The target is 4a-hydroxytetrahydrobiopterin dehydratase from an unclassified Streptomyces. Its site is a mostly helical surface, and the binder is a 119-residue nanobody. All structures and binding effects here are computed predictions, and experiments might show something different.

Target sequence: MPSEPLSQKEIEDRLRELPGWSFEDDRIHRTYRLGSHRAAGAFVAHVCVVQDELNHHSDLTLGYDTVRLAVNSHDAGGRVTEKDFALAERVQALAPAHGAH

Starting nanobody: EVQLVESGGGVVQPGGSLRLSCAASGSISSKNFMAWYRQAPGKQRELVALIDSDGDSNSADSVKGRFTISRVNAKDTVYLQMNSLRPEDTALYYCYMFSLGGGRILVYWGQGTLVTVSS

Modelled complex:
Amino acid sequence: MPSEPLSQKEIEDRLRELPGWSFEDDRIHRTYRLGSHRAAGAFVAHVCVVQDELNHHSDLTLGYDTVRLAVNSHDAGGRVTEKDFALAERVQALAPAHGAH
Amino acid sequence: EVQLVESGGGVVQPGGSLRLSCAASGSISSKNFMAWYRQAPGKQRELVALIDSDGDSNSADSVKGRFTISRVNAKDTVYLQMNSLRPEDTALYYCYMFSLGGGRILVYWGQGTLVTVSS
Repeated sequence: MPSEPLSQKEIEDRLRELPGWSFEDDRIHRTYRLGSHRAAGAFVAHVCVVQDELNHHSDLTLGYDTVRLAVNSHDAGGRVTEKDFALAERVQALAPAHGAH
Repeated sequence: EVQLVESGGGVVQPGGSLRLSCAASGSISSKNFMAWYRQAPGKQRELVALIDSDGDSNSADSVKGRFTISRVNAKDTVYLQMNSLRPEDTALYYCYMFSLGGGRILVYWGQGTLVTVSS
């Protein structure tokens, strides 16, 4: 089911509820910092579970103690949709218990 | 394999309290996350609260200050203390476990316990 692209204003409104997330190049993105490489790996693994549950996947980058997500919706012409925000919200909810900042 | 069994659901008046319990049994790895999710009729399942094996936790904004997740590792049991309940908290509440054991990503769900908040 294709999602409708969000307007610039809608994206900005939604980002006010997601501290640390930004919009750039038709993607929303955030980098989380973890307390160790092992903690970053566990966080990535849990994010993968969430992405499979939503059937919506981001570009995930695991650094030494960081995890970066960047996402838009290819079925909406590479634009940001509600699905991208649903993913961001799910990830944001996981972050504190993982120690992700 | 892990089994999760919830208990403690029921009918309660607005403003009331309930405490949910979830007992985990089976081959439980020492590093895991346990959580409560809920699903109201016609809505998507949403994370309510998450806690790691060291006791670090968070709750969803919609329940922050009202619900507290806790765990007792010796019993492999997680709890959700639900205070100041509102009608919108009415949902099927699921226990959840995420773990990395034996080189595998493992997710387990309970069957759910029903919480109804109505006068």

Numbering is sequential along each chain and follows no antibody scheme. Residues belong to the binder unless marked as the target's.

At the start, CDR3 residues F98, L100, I105 and V107 together cover target A42, A45, H46 and V49, and Y96 hydrogen-bonds to target H46. F33 in CDR1, L47 in the framework, and L50 and N58 in CDR2 meet target A93, P96, A97 and H98 between them. Each mutant is made from, and compared with, the incumbent, meaning the best design so far.

There is reason to expect that D54→Y makes binding much stronger. The CDR2 aspartate has no steady partner, whereas tyrosine lies against target R38. D56 also gains a salt bridge to that arginine, while I105 leaves target A45. An aromatic ring offers a broad surface to an arginine side chain, which may explain the gain. This mutant becomes the incumbent.

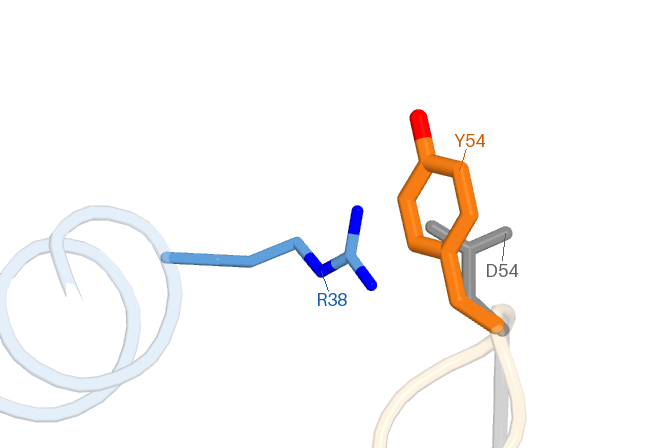
D54→Y beside target R38, with the old binder laid onto the new pose, the old side chain gray, the new one orange and the target residue blue. Each close-up shows one of several predicted models, with close polar atoms joined by dashes; the text goes by what most predictions agree on, which may be fewer bonds.

For the mutant with Y54→F and F98→R, predicted binding deteriorates sharply. Y54 had rested on target R38, and F98 on target A45, H46 and V49, but the mutant cannot be placed reliably. Putting a charge on that largely nonpolar patch is a plausible cause, though the lost tyrosine hydroxyl may contribute.

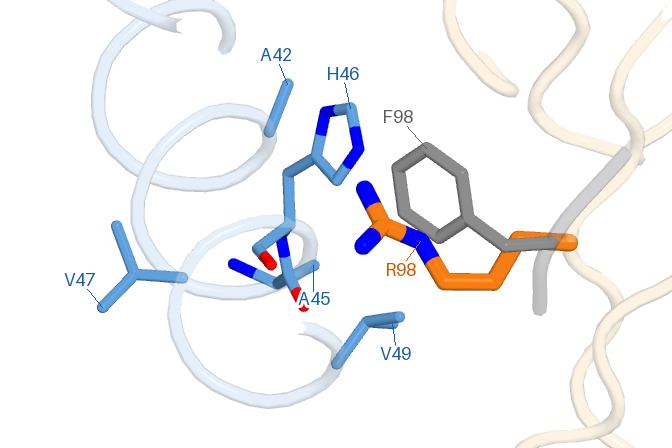
F98→R laid onto the incumbent's pose, near target A42, A45, H46 and V49.

On this prediction, L50→E with D56→E would make binding much weaker. In the incumbent, L50 touches target H98 and D56 pairs with target R38. No dependable complex emerges for the mutant. One change charges a hydrophobic contact and the other lengthens a salt-bridging side chain, so either could be responsible.

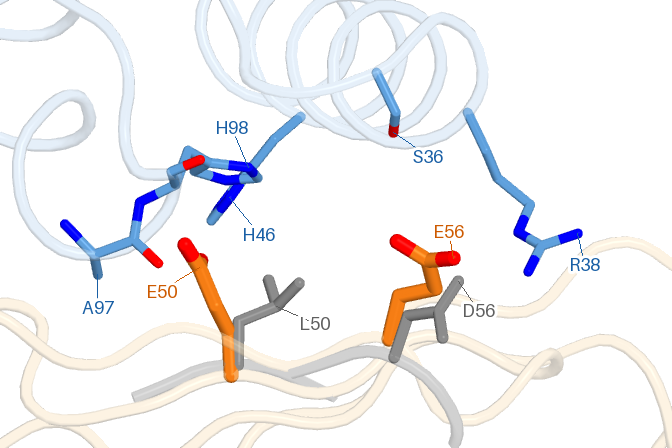
L50→E and D56→E laid onto the incumbent's pose, near target R38, H46, A97 and H98.

Once F33→L is in the sequence, affinity is expected to be lower. Phenylalanine sits against target A42, while leucine only grazes target A42 and H98. L50 picks up target A97, but apparently that does not make up for the missing ring.

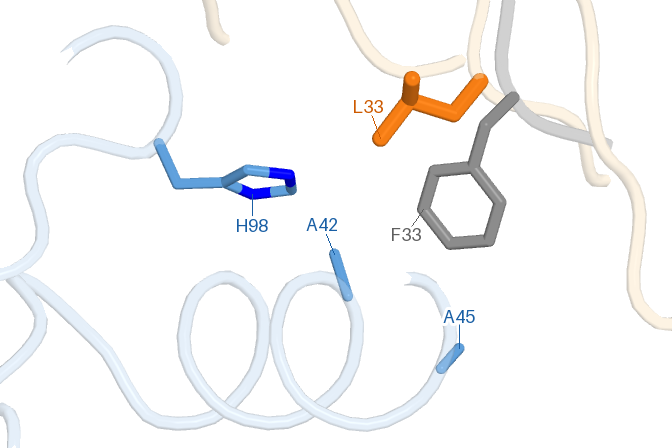
F33→L with target A42, A45 and H98.

Within the binder, N58→Q and F98→N together greatly decrease predicted affinity. N58 had met target H98, and F98 had covered target A45, H46 and V49. The mutant's placement is uncertain. A small polar amide seems a poor cover for that patch, although the change at 58 may share the blame.

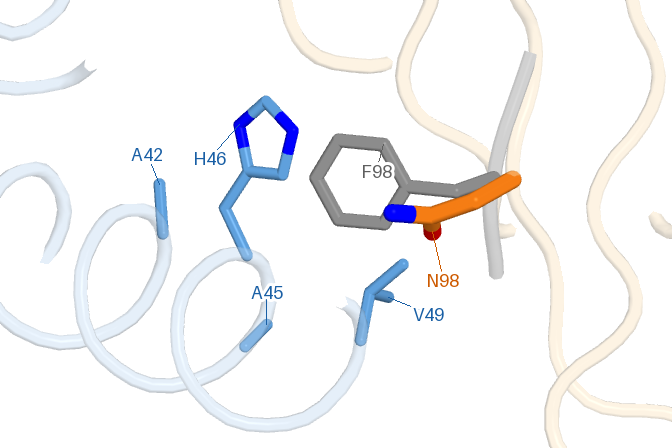
F98→N laid onto the incumbent's pose, near target A42, A45, H46 and V49.

There is reason to expect that S59→P makes binding weaker. Serine and proline alike only brush target P96 and A97, so the contacts do not explain the loss. Proline restricts the backbone and removes its amide hydrogen, which might disturb this end of CDR2.

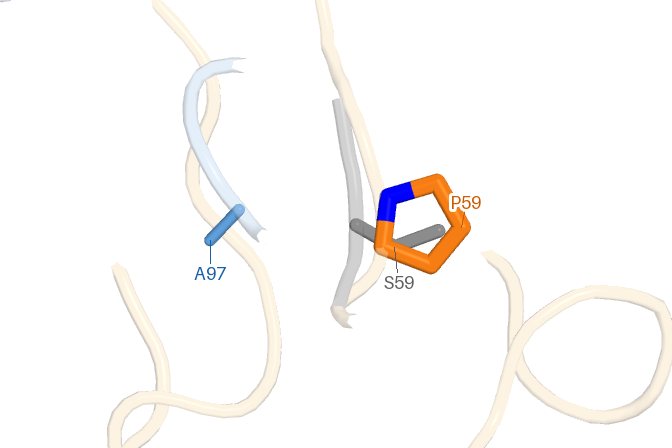
S59→P beside target A97.

For the mutant with L50→A and Y96→S, modelled binding deteriorates greatly. Both side chains shrink, one from a contact with target H98 and the other from a hydrogen bond to target H46. No trustworthy arrangement is found, perhaps because the binder loses support on both stretches of the site at once.

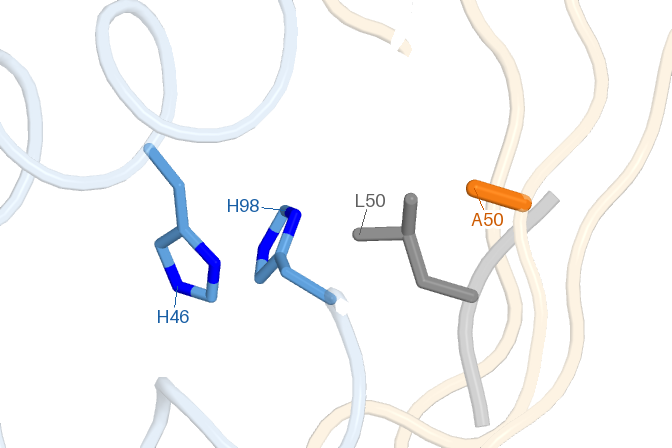
L50→A with target H46 and H98.

On this prediction, Y96→F would make binding weaker. The ring still reaches target H46, but without the hydroxyl it cannot form the hydrogen bond. Since that group is the only difference, the bond appears to add something that packing alone does not.

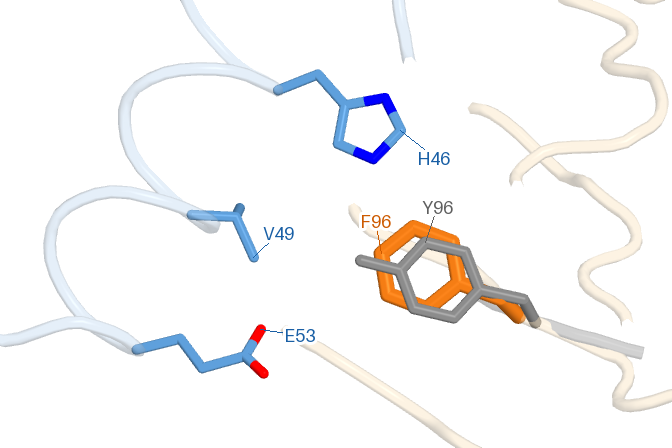
Y96→F with target H46, V49 and E53.

Once N58→Y is in the sequence, computed affinity is lower. The side chain trades target H98 for target A39. S59 gains a backbone hydrogen bond to target A97, while L47 loses its contact with target L94. The bulkier residue may shift how the binder sits.

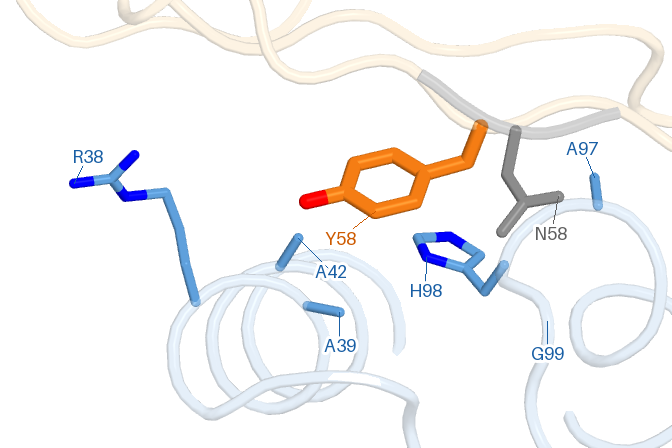
N58→Y with target A39, A97, H98 and G99.

Within the binder, Y54→V decreases predicted affinity. Valine still touches target R38, so merely having a contact there is not the whole story. Its short, branched side chain probably covers less of the arginine than tyrosine does.

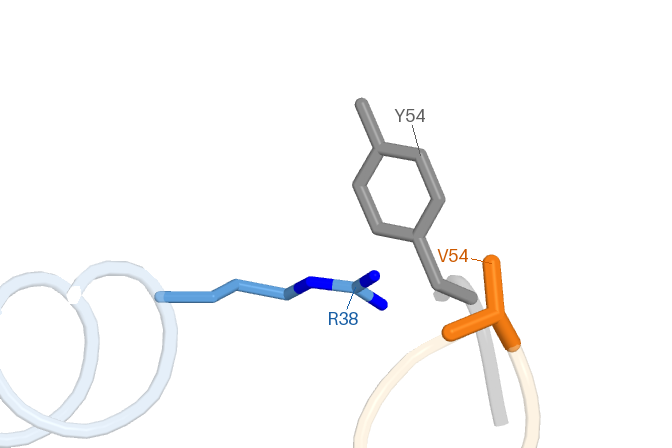
Y54→V beside target R38.

There is reason to expect that L50→A with D52→T makes binding weaker. Position 50 moves from target H98 to target A97. In CDR2, D52 had formed a salt bridge with target R38, whereas threonine only skims target A42. The D56 salt bridge and Y96 hydrogen bond also disappear, and these polar losses may outweigh F33's new contacts with target H46 and H98.

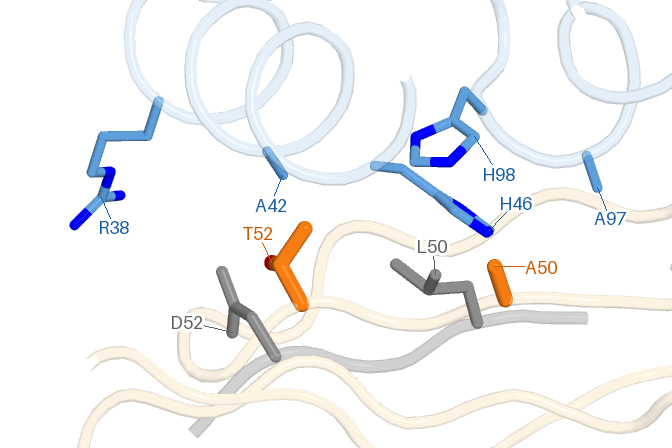
L50→A and D52→T with target R38, A42, H46, A97 and H98.

For the N58→L mutant, predicted binding deteriorates severely. Asparagine had lain against target H98, and with leucine there is no reliable complex to inspect. Taken with the tyrosine result, this suggests that position 58 suits a compact polar side chain.

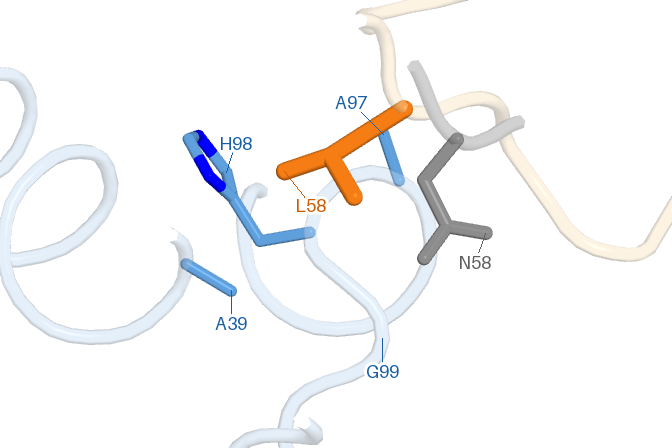
N58→L with target A39, A97, H98 and G99.

On this prediction, F33→M would make binding weaker. Methionine keeps the contact with target A42, and L50 gains target A97, so no lost partner accounts for the result. With leucine also falling short, the flat, rigid ring may matter more than hydrophobicity alone.

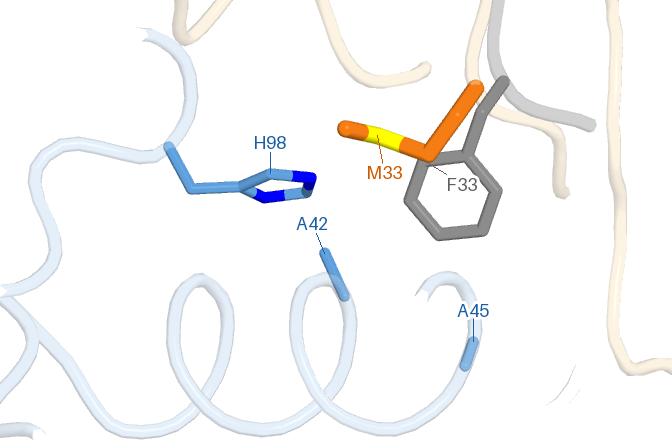
F33→M with target A42, A45 and H98.

Once Y54→N and S59→R are in the sequence, affinity is expected to be lower. Asparagine stays against target R38, and position 59 goes from a glancing contact to a backbone-to-backbone hydrogen bond with target A97. Losing the ring at 54 may cost more than that bond returns, but the two changes are not separated here.

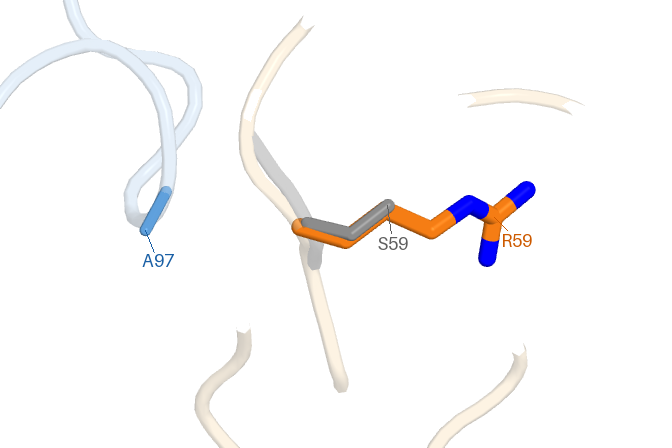
S59→R beside target A97.

Within the binder, S99→A increases predicted affinity. Neither side chain at this CDR3 position holds a steady contact with the target, so any benefit is presumably indirect, perhaps through the shape of the loop. The mutant becomes the incumbent, carrying both Y54 and A99.

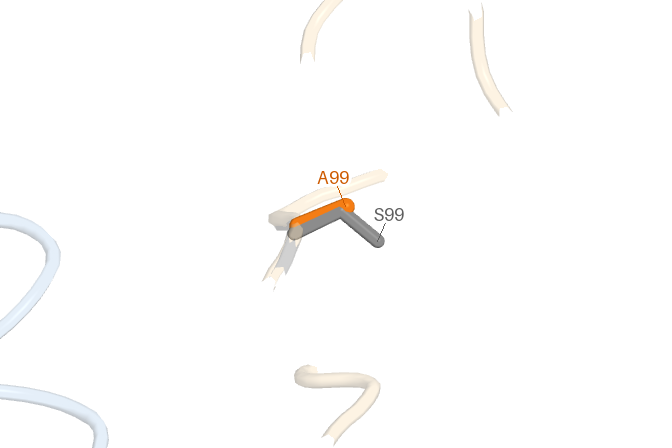
S99→A, with no target residue close enough to be drawn.

There is reason to expect that Y54→E makes binding much weaker. Glutamate touches target R38, but it is D52 that gains a salt bridge there. D61 reaches target P96, while F33 loses target A45 and I105 loses target C48 and V49. With D52 and D56 nearby, another acid may crowd the loop with negative charge, which would also fit the poor showing of the original aspartate.

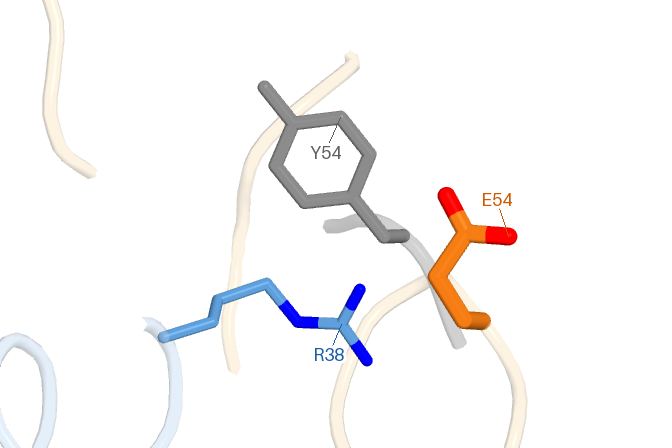
Y54→E beside target R38.

For the F33→L mutant, now made alongside A99, modelled binding deteriorates sharply. Phenylalanine had covered target A42 and A45, while leucine scarcely reaches target A42 and H98. L50, D52 and I105 gain contacts, but F98 loses target V49, L100 loses target A45 and I105 loses target C48. The ring may therefore help to seat CDR3 as well.

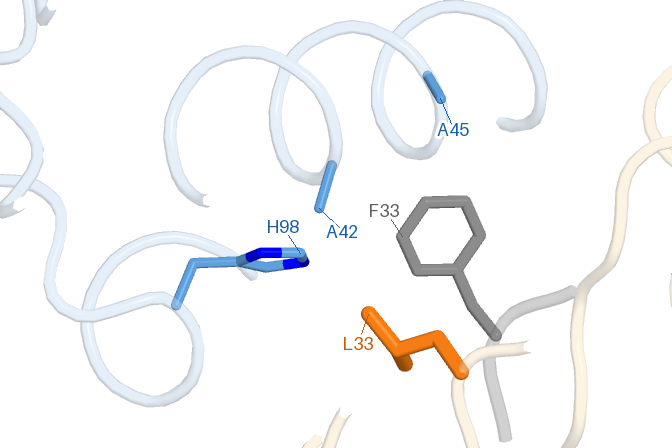
F33→L with target A42, A45 and H98.

On this prediction, F98→L with G102→S would make binding stronger. Leucine keeps target A45 and H46 but gives up target V49, and position 102 in CDR3 has no steady partner before or after. F33 gains target H46 and H98, and framework Y37 settles against target H46. Meanwhile F33 and L100 leave target A45, and I105 leaves target C48. A smaller residue at 98 may let its neighbours close around target H46, though neither change can be credited alone. Both are kept.

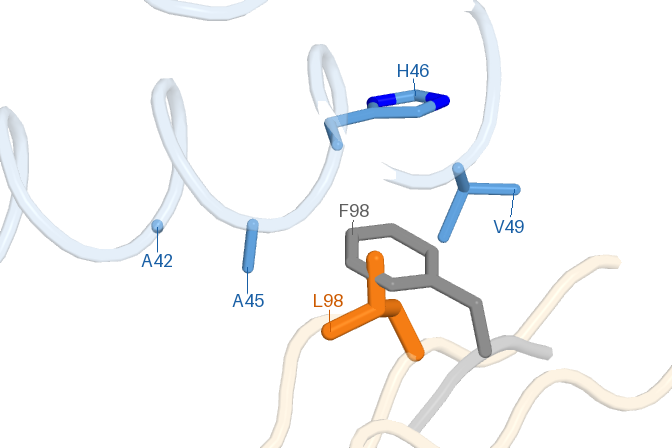
F98→L with target A42, A45, H46 and V49.

That mutant is the best design overall. It carries D54→Y, F98→L, S99→A and G102→S, has a confidently modelled interface, and is predicted to bind far better than the starting nanobody.

Final nanobody: EVQLVESGGGVVQPGGSLRLSCAASGSISSKNFMAWYRQAPGKQRELVALIDSYGDSNSADSVKGRFTISRVNAKDTVYLQMNSLRPEDTALYYCYMLALGSGRILVYWGQGTLVTVSS

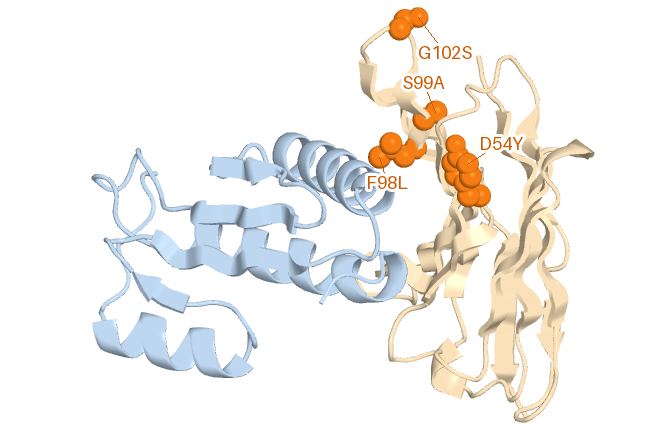
The whole final complex, with the target pale blue, the binder pale orange and the side chains that differ from the start as orange spheres.

The predictions favor a binder that surrounds target H46 with aromatic and aliphatic side chains (F33, L47 and L98) and offers it hydrogen bonds from Y37 and Y96. Position 33 does best with phenylalanine, and position 96 with its hydroxyl intact. Target R38 is best met by tyrosine at 54, and the favored designs retain aspartates at 52 and 56. Nonpolar residues at 98, 105 and 107 cover target A45 and V49, while L50 and a compact, polar N58 lie along target A97 to G99. Alanine is preferred to serine at 99, despite making no steady contact.

The predictions argue against acidic or small residues at 54, leucine or methionine at 33, bulky or hydrophobic residues at 58, and proline at 59. Polar or charged residues at 98, and shrinking or charging L50, also look unfavorable, though that evidence comes only from paired changes.